Designing a minibinder against a ribosomal protein acetyltransferase

The target is [ribosomal protein bS18]-alanine N-acetyltransferase from Actinomycetota.

Target sequence: MKLNLVEFSWWHVAKAHEIDKTAFNATAWTLPTFWSELTQRNRYYLALVDEKKEIVGFGGVAFNGVDADIQTMVIKPEYQKKGYGKKLLDALLEKIKENKVNRVFLEVVADNKPAISLYLSRKFEQIAKRTNYYPNGTDAVIMQLDLRTK

Starting minibinder: PLRFPETFTIEEGLSLAGEYQQRLLSGEAKFTDPEGKRARRFARRLYRRLKKRMPRIAESFYDTLLKR

Predicted structure:
């Protein structure tokens, strides 16, 4: 089984929304949010696709001056823990470094230990915790990668 | 097979056109099928609305489904 990274495009939206709903439920993006993200100039999204070109994961970054935010990263459960999350993150970080930003930020559910471990492995550091941050009452961790000191 | 309605919201149209594009990419559909003619007619109707509301998406949409 072979997965490829491609540019996230308008035809990926319907399936990406399904993946997002399954992964996040009440905190998932709405369809209008997906369309809004695609129309903005300061965004970069990638899709992870299978051999039939079906999307199985996606992630993206928003650029804000000298900072960048990793907006979302999600992969269908059956494709997790196979290195694809790292591959997707590394591709986003490569694009971020090409844009010469100083800092990269992200939010992650505090209980998502695999994701936090991945971010730590890429030199992100926790800088804050927000209690009851998500609609379902779970906490968020805010993580930062400072590219100026690396 | 896909059905292409006469009335639809832009979001509904994009979702349906996206499903058709996915079927083209997977090989489940071809532009030369009878469905292809209906799909292109639907896509042209959607495109006229996309140009006004979502010009950046409209450009990619045109290149994907309407450009030869």
């Amino acid at each position: 089984m072979k997965l490829n990274l491609v540019e996230f495009s308008w035809w990926h939206v319907a399936k990406a929304h399904e993946i997002d709903k399954t992964a996040f439920n009440a905190t998932a993006w709405t369809l209008p949010t997906f369309w809004s993200e695609l129309t903005q100039r300061n965004r970069y999204y990638l899709a992870l696709v299978d051999e039939k070109k079906e999307i199985v994961g996606f992630g993206g970054v928003a650029f804000n001056g000298v900072d960048a935010d990793i907006q979302t990263m999600v992969i269908k459960p059956e494709y997790q823990k196979k290195g694809y999350g790292k591959k997707l993150l590394d591709a986003l970080l490569e694009k971020i470094k090409e844009n010469k930003v100083n800092r990269v930020f992200l939010e992650v559910v505090a209980d998502n230990k695999p994701a936090i471990s991945l971010y730590l492995s890429r030199k992100f550091e926790q800088i804050a915790k927000r209690t009851n941050y998500y609609p379902n009452g779970t906490d968020a961790v805010i993580m930062q990668l400072d590219l100026r000191t690396k | 097979p896909l059905r292409f309605p006469e009335t639809f919201t832009i979001e509904e149209g994009l979702s349906l056109a996206g499903e058709y594009q996915q079927r083209l990419l997977s090989g489940e559909a071809k532009f030369t099928d009878p469905e292809g003619k209906r799909a292109r007619r639907f896509a042209r109707r959607l495109y006229r609305r996309l140009k006004k509301r979502m010009p950046r998406i409209a450009e990619s949409f045109y290149d994907t489904l309407l450009k030869r």

Every structure and binding outcome described here comes from computation rather than from experiment.

The first variant carries L14V, in the binder's first helix, where Leu14 rests against the target's Trp35. The substitution is predicted to reduce affinity sharply. Valine still reaches Trp35 and also meets the target's Trp10, while the binder's Ser60 gains a hydrogen bond to Trp10, so the contacts do not explain the loss. Valine is shorter than leucine and branches close to the backbone, which may suit both the helix and the fit less well. The starting design remains the current lead.

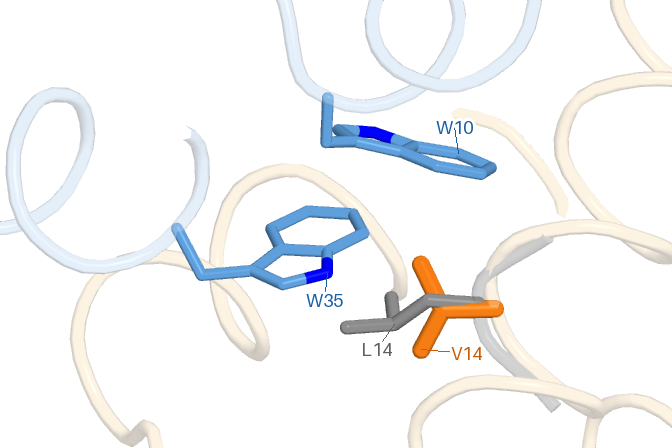
L14V beside the target's Trp10 and Trp35, with the old side chain in gray, the new one in orange and target residues in blue. In every panel, a dashed line is a polar contact in that particular model; the text follows the consensus of the predictions, so the two can differ.

G18V adds a side chain one turn along the same helix, where the binder's Gly18 only grazes the target's Trp10 and Trp11. Predicted binding worsens greatly, and the variant has no reliable placement on the target. Glycine probably lets the helix lie close to the tryptophans, leaving no room for a branched side chain.

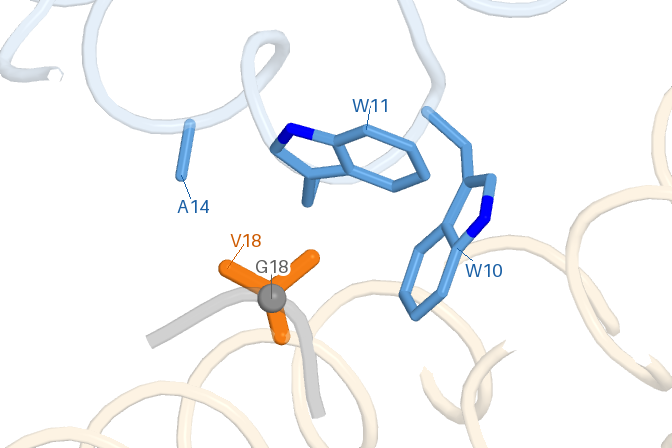
G18V with the target's Trp10, Trp11 and Ala14.

Consider F61V, in the binder's third helix, where Phe61 lies against the target's Trp10. This edit hurts predicted binding. Valine keeps the contact, and the binder's Ser60 again forms a hydrogen bond to Trp10, but a small aliphatic group probably covers the indole ring less well than a phenyl ring does.

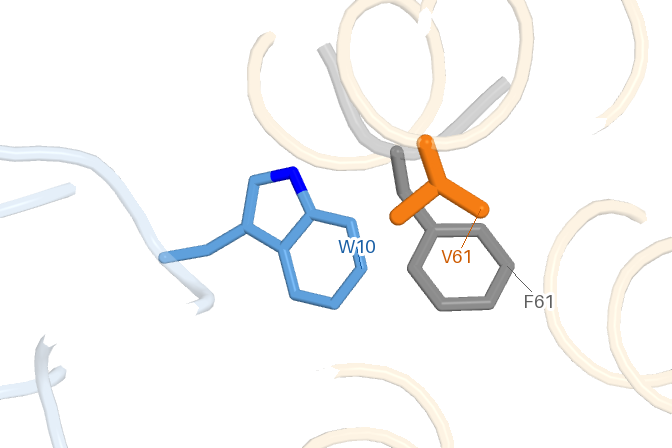
F61V with the target's Trp10.

The next variant combines Q21Y and R56K. Gln21, in the binder's first helix, touches the target's Trp11. Arg56, in the third helix, hydrogen-bonds to the backbone of the target's Gln40 and leans on its Arg41, bringing like charges together. The double mutant should bind more tightly than the starting design, and it becomes the current lead. Tyr21 lies against Trp11, while Lys56 only brushes the target's Leu38 and Gln40. The binder's Leu14 gains contact with the target's Trp10, and its Thr64 loses contact with that ring. Aromatic packing and relief of charge repulsion are both plausible reasons, which this variant alone cannot separate.

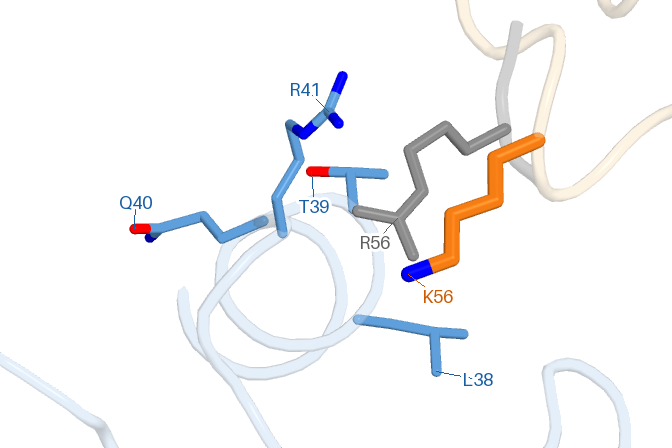
R56K with the target's Leu38, Thr39, Gln40 and Arg41.

L14Y and S15Y change neighbors in the binder's first helix. Leu14 contacts the target's Trp10 and Trp35, and Ser15 lightly touches its Ala14, Leu31 and Trp35. Together the substitutions are predicted to lower affinity greatly, and no dependable complex emerges. Adjacent tyrosines may be too bulky for this surface, although either edit could be responsible.

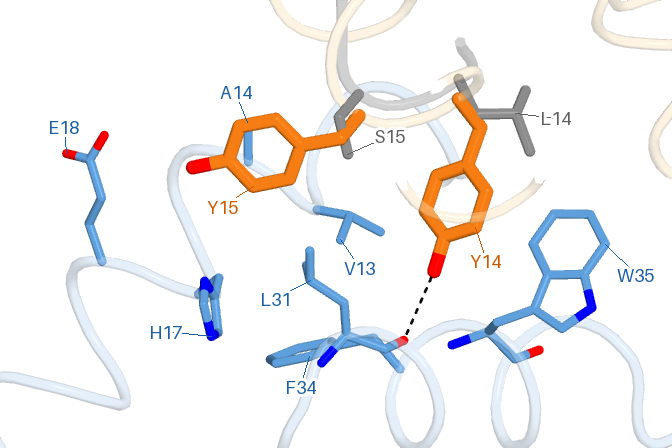
L14Y and S15Y with target residues including Ala14, Leu31 and Trp35.

A17P replaces the binder's Ala17, a first-helix residue whose methyl group meets the target's Trp10. Modelled binding with this edit is much worse. Proline still touches Trp10, so the likely cost lies in the backbone: it has no amide hydrogen to donate and tends to kink a helix, here one that carries much of the interface.

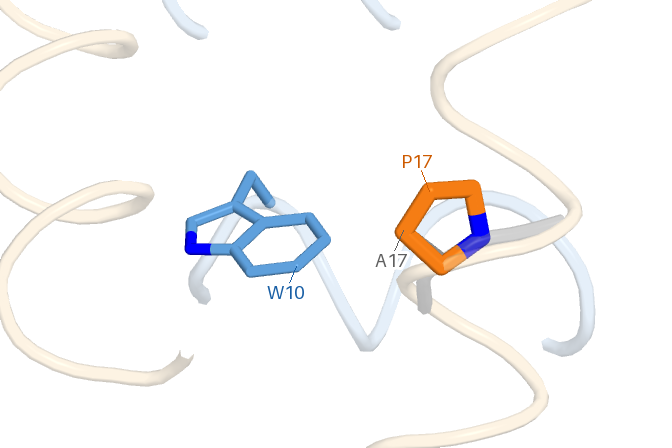
A17P with the target's Trp10.

Take G18L, which returns to the binder's glycine at the edge of the target's Trp10 and Trp11. It does great harm to predicted binding, leaving the binder without a convincing position on the target. Leucine favors helices more than valine does yet also fails here, which points to lack of space as the shared problem.

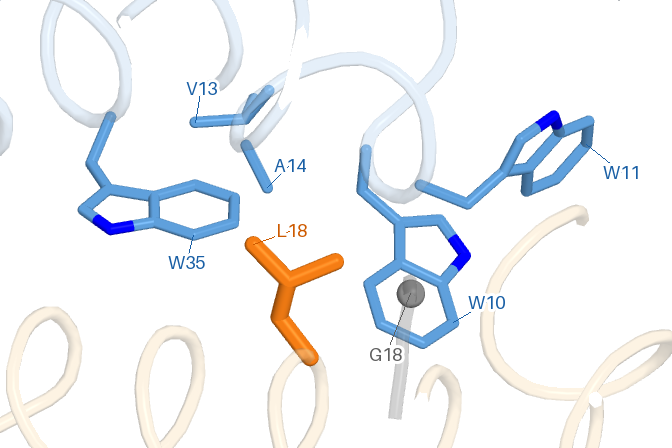
G18L with target residues including Trp10, Trp11 and Trp35.

S26P and S60F come together. Ser26, late in the binder's first helix, just reaches the target's Lys52, while Ser60, in the third helix, hydrogen-bonds to the target's Trp10 in the current lead. This mutant should bind far less tightly, and its placement is uncertain. Proline may distort the end of the helix, and phenylalanine replaces a hydrogen-bonding hydroxyl with considerable bulk. Either could account for the result.

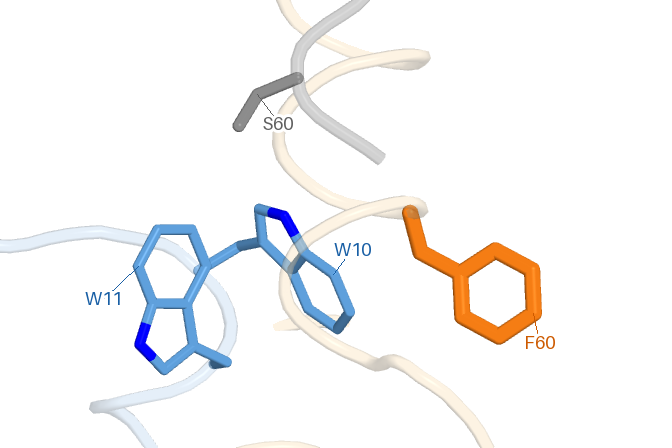
S60F, laid onto the earlier design's pose, with the target's Trp10 and Trp11.

E11K reverses a charge early in the binder's first helix, where Glu11 lies along the target's Trp35. The substitution causes a large drop in predicted affinity. Lysine still touches Trp35, so the contacts give no clear cause. One possibility is that the site favors a carboxylate, which can accept a hydrogen bond from an indole NH as lysine's ammonium group cannot.

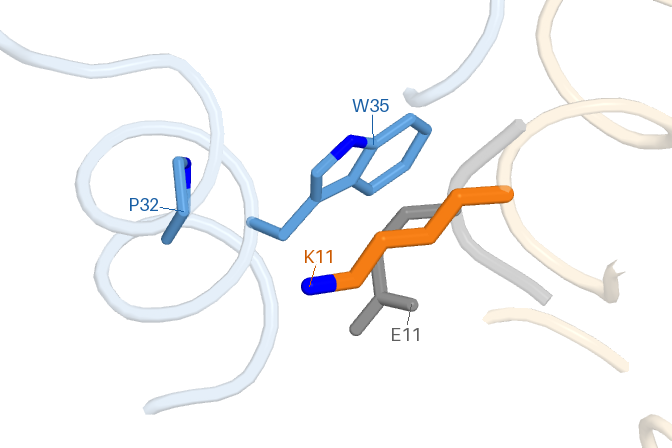
E11K with the target's Pro32 and Trp35.

L25V shortens Leu25, which reaches from the binder's first helix to both Trp11 and Lys53 of the target. Predicted binding worsens. Valine keeps Lys53 but loses Trp11, suggesting that leucine's length is needed to span the gap between them.

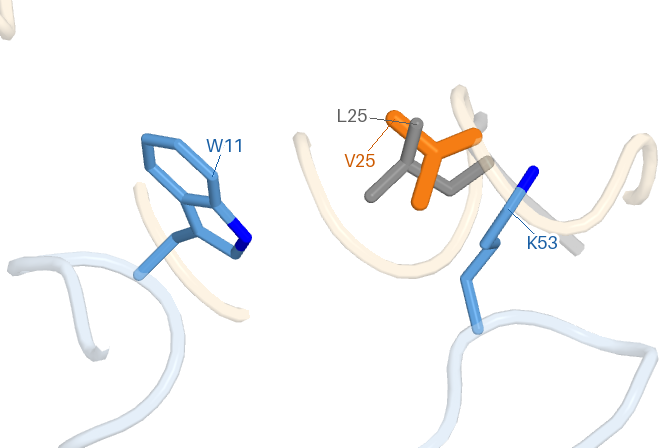
L25V with the target's Trp11 and Lys53.

Now consider L25R, which exchanges the same leucine, between the target's Trp11 and Lys53, for a long, charged residue. It hurts predicted binding severely. Arginine also keeps Lys53 and loses Trp11, and the binder's Gln22 gives up its hydrogen bond to the backbone of the target's Lys52. Length alone is apparently not enough, and a positive charge beside the target's lysines may add to the cost.

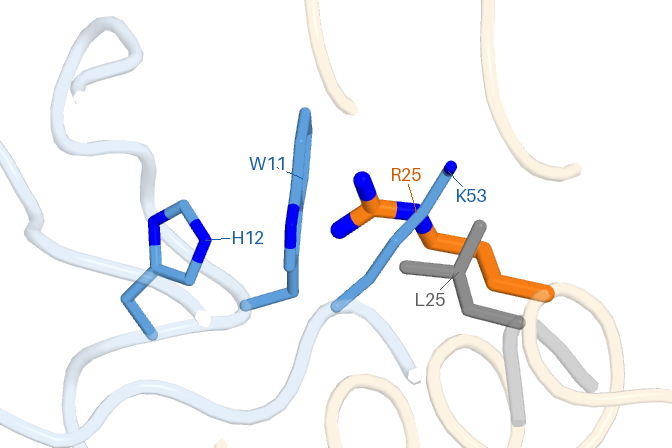
L25R with the target's Trp11, His12 and Lys53.

L14I is paired with K56E. The binder's Leu14 sits against the target's Trp10 and Trp35, and its Lys56 skims the target's Leu38 and Gln40. The mutant is expected to bind far more weakly than the current lead. Ile14 retains both tryptophans and Glu56 meets the target's Thr39. However, the binder's Met54 and Ile57 both lose Thr39, with Met54 now touching Trp35. Isoleucine branches near the backbone as valine does, so it may share valine's difficulty at position 14, but the charge reversal could equally be responsible.

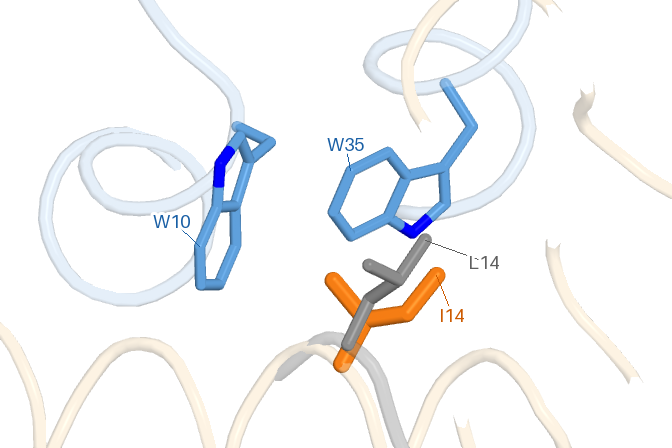
L14I with the target's Trp10 and Trp35.

Y21D and T64M alter the binder's Tyr21 and Thr64, which approach the target's Trp11 from the first and third helices. These substitutions are predicted to weaken binding greatly, and no trustworthy arrangement of the complex results. Aspartate puts a small charged group where an aromatic ring covered the indole, and methionine may crowd the same area. Their effects cannot be told apart.

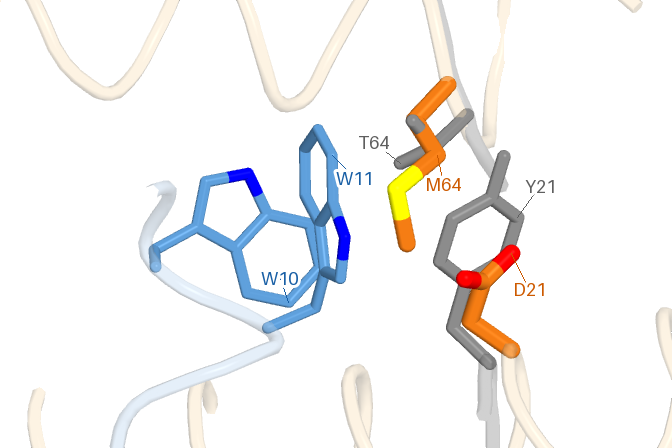
T64M and Y21D with the target's Trp10 and Trp11.

K56R restores the binder's original arginine in place of the lysine that grazes the target's Leu38 and Gln40. Predicted binding holds about level, and the current lead keeps its lysine. Arg56 again lies against the target's Arg41, so the nearby like charge seems to carry little net cost. This variant differs from the starting design only by Q21Y, which indicates that the tyrosine against the target's Trp11 supplied the earlier gain.

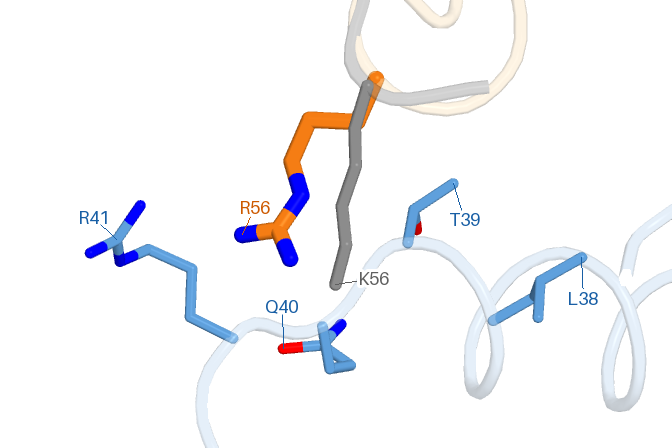
K56R with the target's Leu38, Thr39, Gln40 and Arg41.

Turn to S15F, at the binder's first-helix serine that makes only slight contact with the target's Ala14, Leu31 and Trp35. It helps predicted binding, and the variant becomes the current lead. Phe15 settles against all of these and the target's Val13, probably covering a hydrophobic patch that serine left open. The binder's Glu11 now touches Leu31 and hydrogen-bonds to Trp35, and its Ser26 rests against the target's Lys52, although its Met54 loses the target's Thr39. Since an aromatic ring fits here, the earlier double tyrosine variant may have suffered from L14Y or from the extra hydroxyl at position 15.

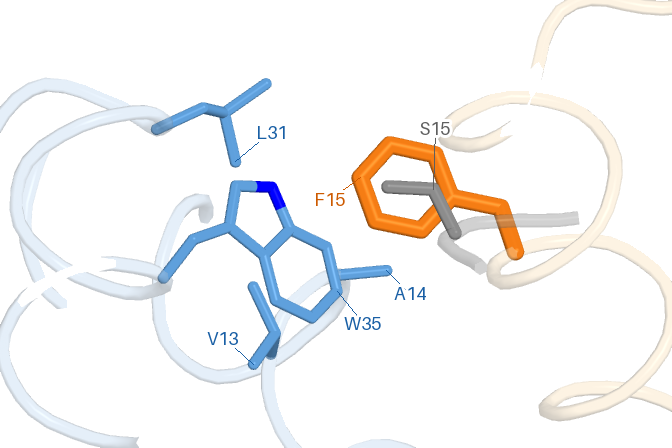
S15F with the target's Val13, Ala14, Leu31 and Trp35.

F15M and G18F change the binder's Phe15, seated against the target's Val13, Ala14, Leu31 and Trp35, and its Gly18, beside the target's Trp10 and Trp11. The mutant should bind much less tightly than the current lead, and it has no credible bound position. Given the results with valine and leucine, crowding at position 18 is the likelier cause, and methionine at position 15 cannot be judged separately.

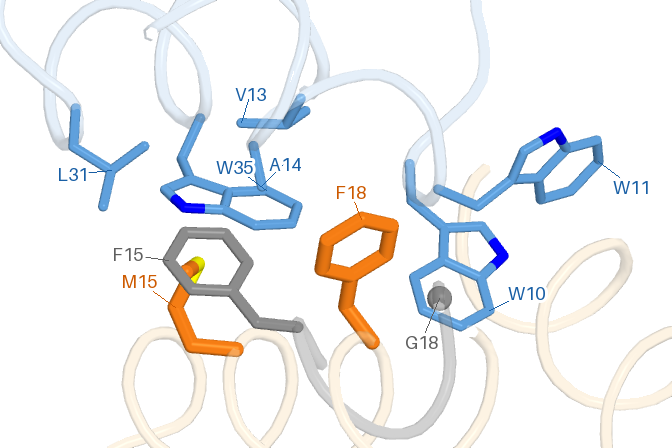
F15M and G18F with the target's Trp10, Trp11, Val13, Ala14, Leu31 and Trp35.

The best design overall carries S15F, Q21Y and R56K. It is predicted to bind far better than the starting design, and its interface is modelled with confidence.

Final minibinder: PLRFPETFTIEEGLFLAGEYYQRLLSGEAKFTDPEGKRARRFARRLYRRLKKRMPKIAESFYDTLLKR

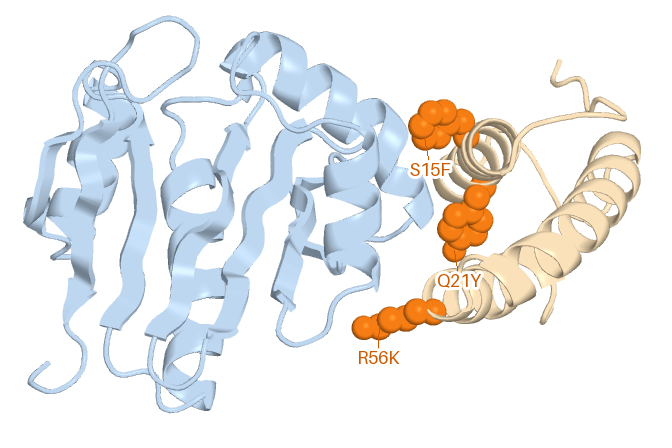
The final complex, with the target in pale blue, the binder in pale orange and the side chains that differ from the start as orange spheres.

The predictions favor a binder that closely covers the target's Trp10, Trp11 and Trp35. Aromatic rings serve well at binder position 15, against the patch formed by the target's Val13, Ala14, Leu31 and Trp35, at position 21 against Trp11, and at position 61 against Trp10. Leucine is preferred at binder position 14, between Trp10 and Trp35, and at position 25, between Trp11 and the target's Lys53. The binder's Ile57, Thr64 and Leu65 complete the cover of the tryptophans, though none was varied alone.

Polar contacts line the edges. Glutamate at binder position 11 hydrogen-bonds to the target's Trp35, and the binder's Gln22 bonds to the backbone of the target's Lys52 and Lys53. Lysine and arginine do about equally well at binder position 56, near the target's Gln40.

The predictions argue against bulk in place of the binder's Gly18, proline at position 17, valine at positions 14, 25 or 61, and positive charge at positions 11 or 25. A lightly touching residue can mark either room to fill, as at binder position 15, or a place where the helix needs to lie close, as at position 18.